# Design review: a nanobody against phosphocarrier protein HPr

The target is the bacterial phosphocarrier protein HPr.

Target sequence: MTSRTADVMIVNKRGLHARAAAKFVGVARGFEAQLRVTRDGECADGRSIMDLLMLGAGPGISLTLTAEGADAPALVGALKALVESGFDEGE

Starting nanobody, numbered sequentially: EVQLVESGGGLVQPGRSLTLSCAASGFTISGYLVGWYRQAPGKQRELVAAIIDDVPLYADSVKGRFTISRDNAKNSIYLQMNSLRPEDTALYYCAIAKDSDIPDFSEEEFDYWGQGTQVTVSS

Predicted complex (target, then binder):
Amino acid sequence: MTSRTADVMIVNKRGLHARAAAKFVGVARGFEAQLRVTRDGECADGRSIMDLLMLGAGPGISLTLTAEGADAPALVGALKALVESGFDEGE
Amino acid sequence: EVQLVESGGGLVQPGRSLTLSCAASGFTISGYLVGWYRQAPGKQRELVAAIIDDVPLYADSVKGRFTISRDNAKNSIYLQMNSLRPEDTALYYCAIAKDSDIPDFSEEEFDYWGQGTQVTVSS
Repeated sequence: MTSRTADVMIVNKRGLHARAAAKFVGVARGFEAQLRVTRDGECADGRSIMDLLMLGAGPGISLTLTAEGADAPALVGALKALVESGFDEGE
Repeated sequence: EVQLVESGGGLVQPGRSLTLSCAASGFTISGYLVGWYRQAPGKQRELVAAIIDDVPLYADSVKGRFTISRDNAKNSIYLQMNSLRPEDTALYYCAIAKDSDIPDFSEEEFDYWGQGTQVTVSS
């Protein structure tokens, strides 16, 4: 079982709001690995928009992505790119 | 003038299925945030399911049993409800948010609401 962990930081102005969480989950839907997202000990199902919103992650907040499965490295890489691009929100 | 009309509710036995429909008029639903809420007697209205940016989401209590979908050609939103339980008994509303850039899925973020269709699940 392949496992991959990465730390990422929220950079977009609106943070991990409903639309950003939808993009995150949308990317994750292309992969099969289990996905958890952690903020300061609070853990969210990375495939649940509602769980992600409950993290309350604004700009400058760091999250830990943890994936387990054969495609975990690809999943984490894709999500890291998405988060660090600011969820493609230009600002 | 935007109108949302729900249909498909009824009385069913536990374990059975229902399909709810929401027909929109006066507004093209394509590309907008759409959702289903429900309100049981004596409780607050709660989110059941929604579609944002073509990604569906579900309340934990219905995940795996309910499926939300949208048919843009018919300007309609659907909720397929399988394996119904007595706790699913409620008045079901469809809703649309004009501004899809919302902070959360609280009911005040939605601008258009139907009048609701009753679903009753009882032995």

All structures and binding effects described here are model predictions, not experimental findings.

## 1. Leu57Asp

The first candidate models Leu57Asp in CDR2, which appears to enhance binding greatly. Leu57 rests against the target's Ile49 and Met50. Asp57 hydrogen-bonds to the backbone of both, lies against target Ser48 and Ile49, and forms a salt bridge with target Arg29, which also gains a hydrogen bond to the binder's Pro56 backbone. The carboxylate probably satisfies polar groups that leucine cannot. This candidate becomes the template, the design that further edits build on.

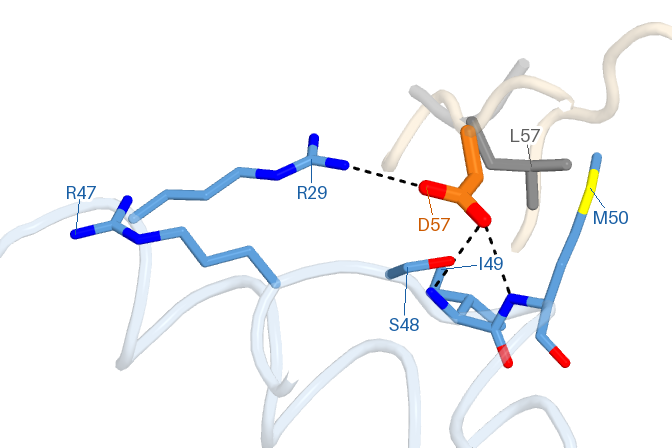
Leu57Asp, with the old side chain gray, the new one orange, and target Arg29, Arg47, Ser48, Ile49 and Met50 blue. Here and below, any dashes link polar atoms that lie close in one sampled model; the discussion ignores those that don't recur across predictions.

## 2. Ile52Val

Binding is evaluated for Ile52Val in CDR2, which is predicted to help. Both side chains touch the target's Ala18, Ala22 and Ile49, so the contacts do not explain the gain. Valine may fit this nonpolar patch with less crowding. The template takes Val52.

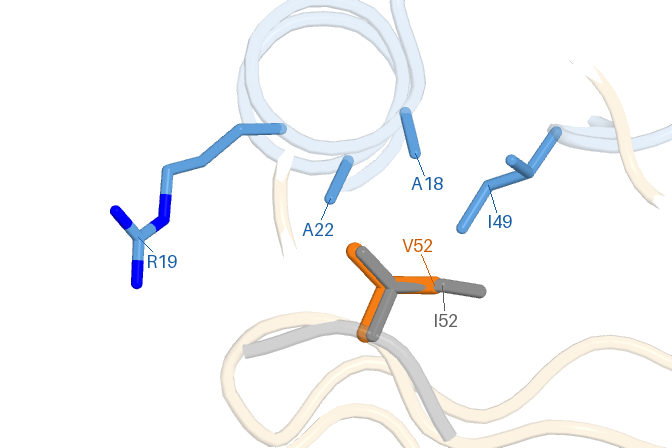
Ile52Val beside target Ala18, Arg19, Ala22 and Ile49.

## 3. Asp53Glu/Asp99Ser/Ile102Ser

Of the template and the Asp53Glu/Asp99Ser/Ile102Ser candidate, the better predicted binder is the template, by far. In CDR2, Glu53 stays against target Arg19 but loses the salt bridge. In CDR3, Ser99 gives up a faint contact with target Arg14, while Ser102 keeps the backbone hydrogen bond to target Ala18. The loss cannot be assigned to any one edit.

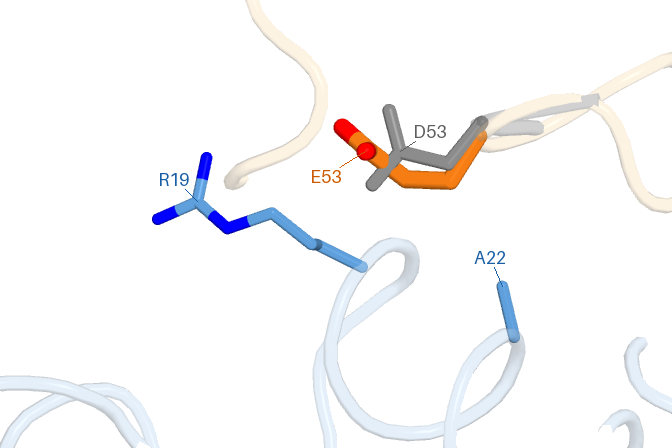
Asp53Glu with target Arg19 and Ala22.

## 4. Ser100Leu

Model output for Ser100Leu in CDR3 shows essentially unaltered binding. Ser100 only grazes target Ala18 and Arg19, whereas Leu100 lies along Arg19 and makes a backbone hydrogen bond with it. That arginine switches its salt bridge from the binder's Asp53 to Asp101, so gains and losses may cancel. The template stays.

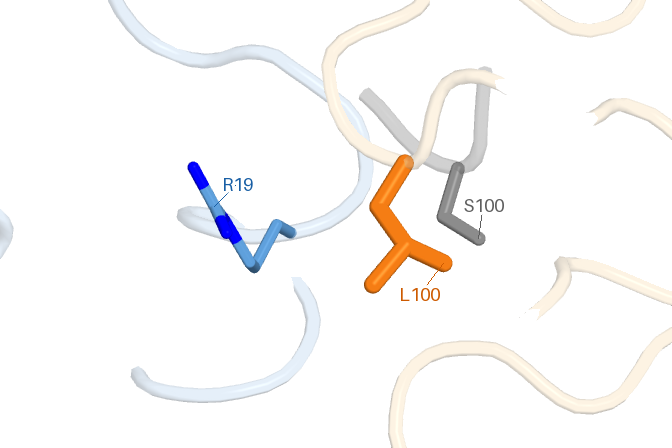
Ser100Leu next to target Arg19.

## 5. Gly31Ser/Val52Ile/Asp57Leu

Edited by Gly31Ser/Val52Ile/Asp57Leu, the binder is expected to bind far less strongly. The template's Gly31, in CDR1, only brushes target Arg19, but the other two edits undo both earlier gains, a likely cause of the drop. The candidate cannot be placed reliably on the target, so its contacts are unknown. It is set aside.

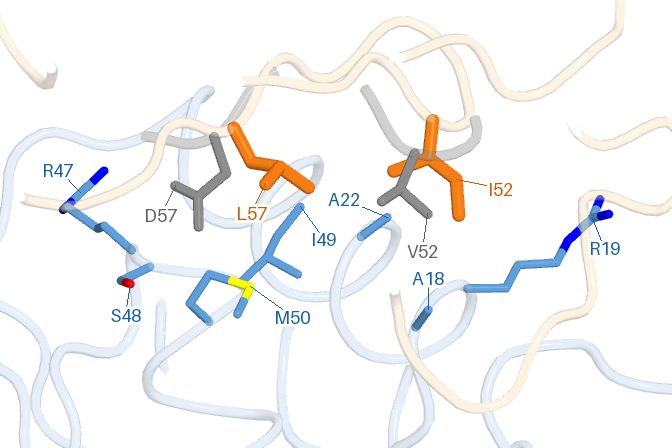
Asp57Leu and Val52Ile among target Ala18, Ala22, Ser48, Ile49 and Met50.

## 6. Asp101Tyr/Pro103Thr

Following Asp101Tyr/Pro103Thr in CDR3, the complex shows improved predicted binding. Asp101 has a salt bridge with target Arg14 but also sits near the target's negatively charged Glu89. Tyr101 instead lies against target Arg14 and His17, and Thr103 settles on His17, which proline hardly reaches. The binder's Val55 also gains contact with target Val25. Reduced repulsion and broader packing may both contribute, though neither edit is tested alone. Both enter the template.

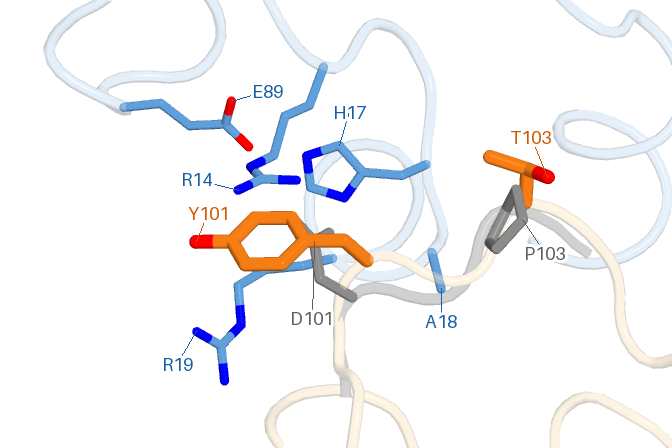
Asp101Tyr and Pro103Thr with target Arg14, His17, Arg19 and Glu89.

## 7. Tyr32Lys/Ser100Leu/Asp104Ser

Modeled here is Tyr32Lys/Ser100Leu/Asp104Ser, which appears to leave binding about the same. Position 32 in CDR1 has no stable target contact with either residue, and position 104 in CDR3 remains at the fringe of target Leu53. Leu100 again adds packing and a backbone bond with target Arg19, without a net gain for the candidate. The template is unchanged.

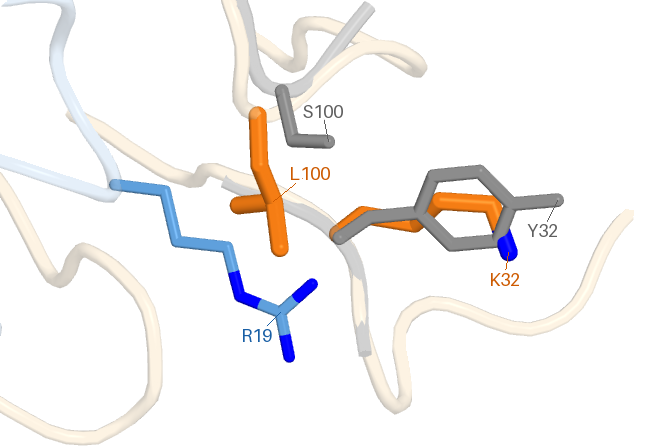
Ser100Leu and Tyr32Lys, shown with target Arg19.

## 8. Asp57Val/Phe105Ile

Evaluated together, Asp57Val/Phe105Ile hurt predicted binding severely. In the template, Asp57 bonds to target Arg29, Ser48 and the Ile49 and Met50 backbone, while Phe105 in CDR3 covers target Ile49, Met50 and Leu53. No dependable arrangement emerges for the new complex. Valine's side chain cannot make those polar bonds and isoleucine offers less surface, so either edit could contribute. Neither is kept.

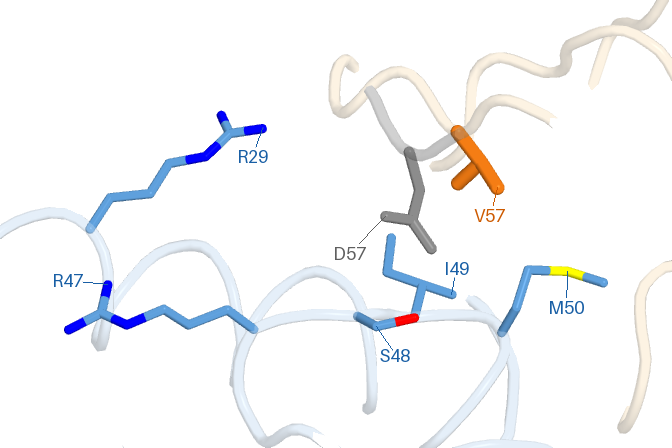
Asp57Val with target Arg29, Ser48, Ile49 and Met50.

## 9. Thr103His

Between the template and the Thr103His candidate, neither is clearly the better predicted binder. His103 keeps threonine's contact with target His17 and adds a hydrogen bond to the backbone of target Arg14. That bond may only repay the cost of displacing water. The template retains Thr103.

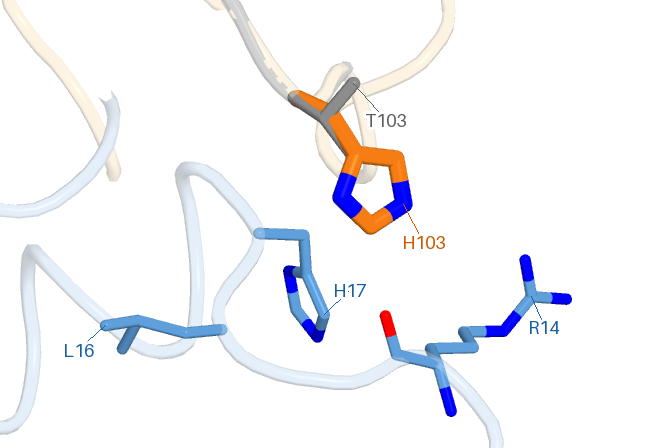
Thr103His near target Arg14, Leu16 and His17.

## 10. Val52Glu

For Val52Glu, the model reports greatly impaired binding. Glu52 forms a salt bridge with target Arg19 but leaves target Ala18 and Ile49. Target Arg29 also loses its bonds to the binder's Pro56 and Asp57. A charge seems poorly suited to this nonpolar patch and may pull CDR2 out of position. Val52 stays.

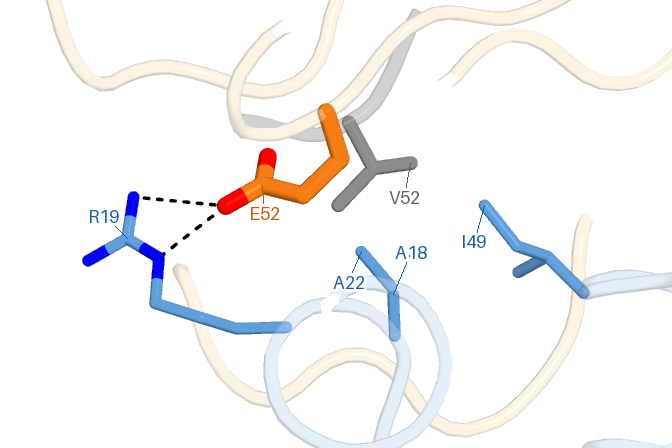
Val52Glu among target Ala18, Arg19, Ala22 and Ile49.

## 11. Tyr101Asn

With Tyr101Asn, the binder is expected to bind less strongly. Asn101 still touches target Arg14 and His17 and even hydrogen-bonds to the histidine, but the binder's Thr103 loses its contact there. The broad aromatic ring probably serves this surface better than a small amide, and the template keeps it.

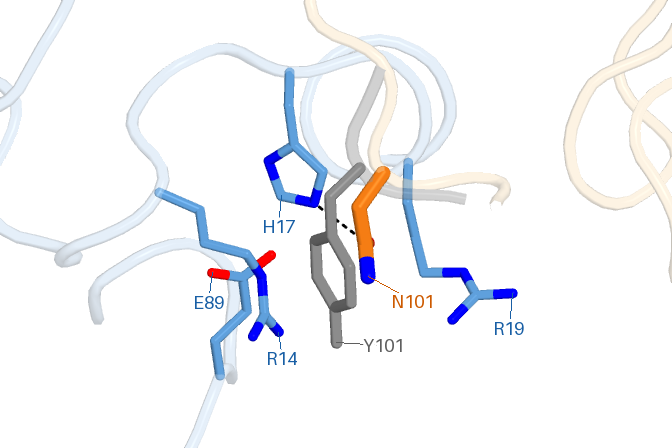
Tyr101Asn beside target Arg14, His17, Arg19 and Glu89.

## 12. Asp57Glu/Ser100Leu/Asp104Ser

After Asp57Glu/Ser100Leu/Asp104Ser, the modeled complex shows impaired binding. Glu57 keeps hydrogen bonds to target Ser48 and the Ile49 backbone, but loses the Arg29 salt bridge and the Met50 backbone bond. Leu100 and Ser104 behave as in candidate 7. That points, without proof, to glutamate being too long for the site. The template stands.

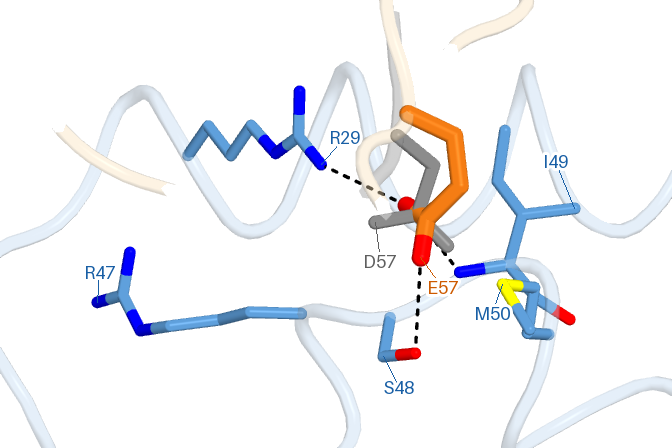
Asp57Glu with target Arg29, Ser48, Ile49 and Met50.

## 13. Asp57Val

This candidate models Asp57Val alone, and it appears to impair binding greatly. Val57 touches target Ile49 and Met50 but makes none of aspartate's polar bonds, and the binder's Pro56 loses its bond to target Arg29. As with the original leucine, nonpolar contact seems a poor substitute. Asp57 is retained.

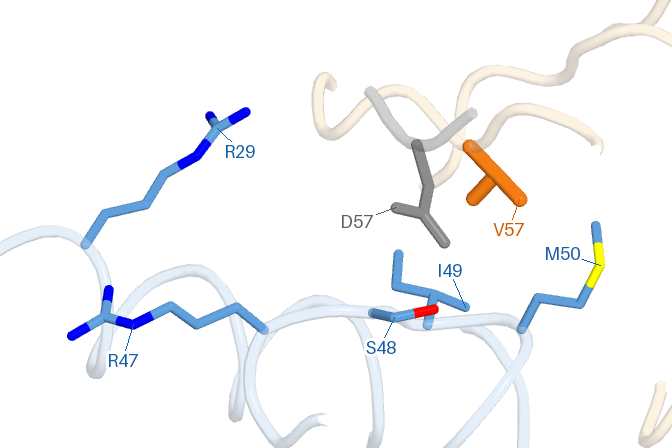
Asp57Val near target Arg29, Arg47, Ser48, Ile49 and Met50.

## 14. Leu33Ile/Ser100Leu/Asp104Ser

Binding is computed for Leu33Ile/Ser100Leu/Asp104Ser, and the combination helps. Ile33 in CDR1 only skims target Ala18, as leucine does, and Ser104 stays marginal to target Leu53. Leu100 makes its usual packing and backbone bond with target Arg19. Candidate 7 shares both CDR3 edits without a gain, which suggests that the CDR1 difference matters, but the contacts do not show how. All three edits join the template.

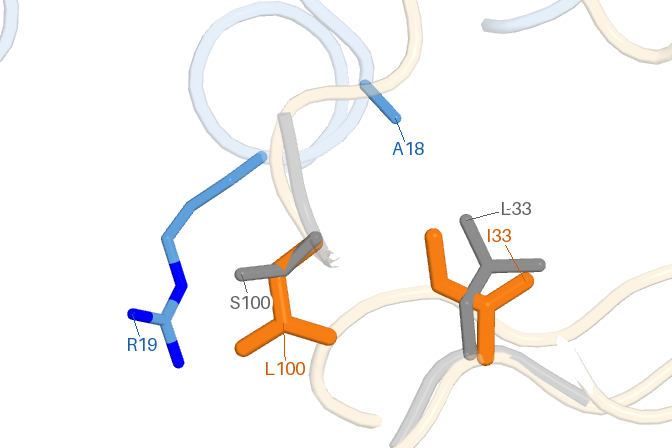
Ser100Leu and Leu33Ile with target Ala18 and Arg19.

## 15. Leu100Tyr/Ile102Tyr/Thr103Ser

Against the Leu100Tyr/Ile102Tyr/Thr103Ser candidate, the template is much the better predicted binder. Tyr100 and Tyr102 lose the backbone bonds to target Arg19 and Ala18, respectively, Ser103 leaves target His17, and the binder's Val55 parts from target Val25. Two bulky rings may keep CDR3 from seating, though the edits are not separated. None is carried forward.

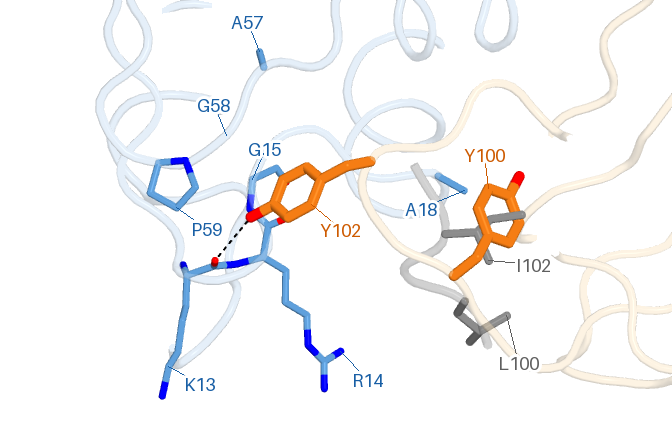
Leu100Tyr and Ile102Tyr, with the old binder overlaid on the new pose, near target Lys13, Arg14, Gly15 and Ala18.

## 16. Asp57Asn

Model output for Asp57Asn indicates impaired binding. Asn57 preserves the hydrogen bonds to the target's Ile49 and Met50 backbone. The bond to target Ser48 is lost, as are target Arg29's salt bridge and its bond to the binder's Pro56. Since the two side chains are nearly the same shape, charge is the likely difference. The template keeps Asp57.

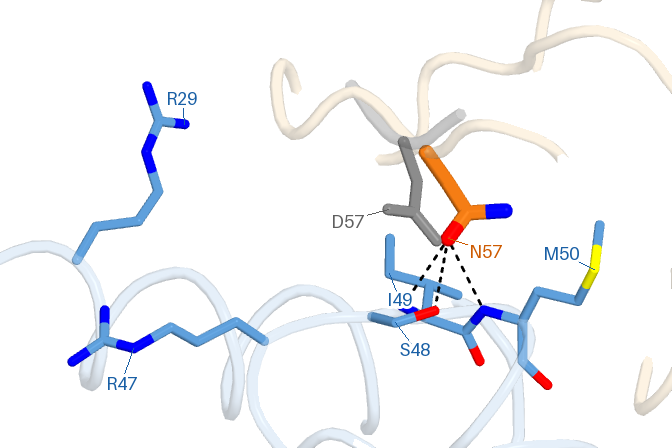
Asp57Asn with target Arg29, Ser48, Ile49 and Met50.

## The final design and what HPr wants

Candidate 14 is the best design, predicted to bind far better than the start. It carries Leu33Ile/Ile52Val/Leu57Asp/Ser100Leu/Asp101Tyr/Pro103Thr/Asp104Ser.

Final sequence: EVQLVESGGGLVQPGRSLTLSCAASGFTISGYIVGWYRQAPGKQRELVAAIVDDVPDYADSVKGRFTISRDNAKNSIYLQMNSLRPEDTALYYCAIAKDLYITSFSEEEFDYWGQGTQVTVSS

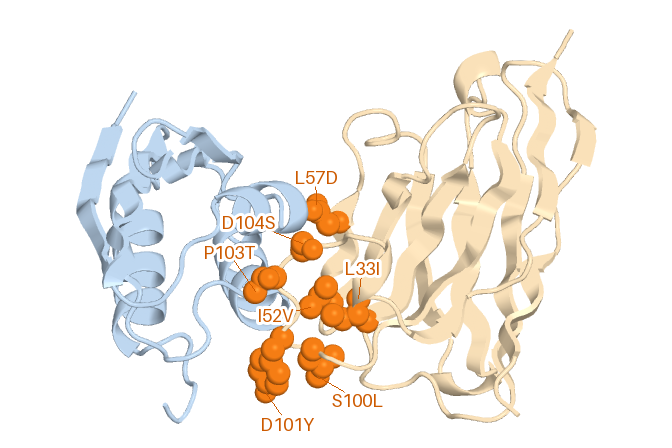
The final complex, with the target pale blue, the binder pale orange and side chains that differ from the start as orange spheres.

Above all, the predictions favor aspartate at binder position 57, whose length and charge appear to suit target Arg29, Ser48 and the backbone of Ile49 and Met50. Glutamate (tested only alongside other edits) and asparagine fare worse, and leucine and valine far worse. Binder position 52 favors a small nonpolar side chain, with valine ahead of isoleucine and far ahead of glutamate.

In CDR3, the predictions favor aromatic Tyr101 against target Arg14 and His17, with threonine or histidine at 103. The binder's Leu100 and Ile102 hold target Arg19 and Ala18 through backbone bonds, although Leu100 alone brings no gain.

The binder's Asp53 pairs with target Arg19, and its Leu47, Val55 and Phe105 cover the nonpolar surface around target Val25, Ile49, Met50 and Leu53. None of these binder residues is edited alone, so their individual worth is unknown.

The predictions argue against removing the charge at 57, adding one at 52, or combining tyrosines at 100 and 102 with serine at 103. They also give no reward to a new polar bond at 52 or 101 that comes at the cost of existing packing.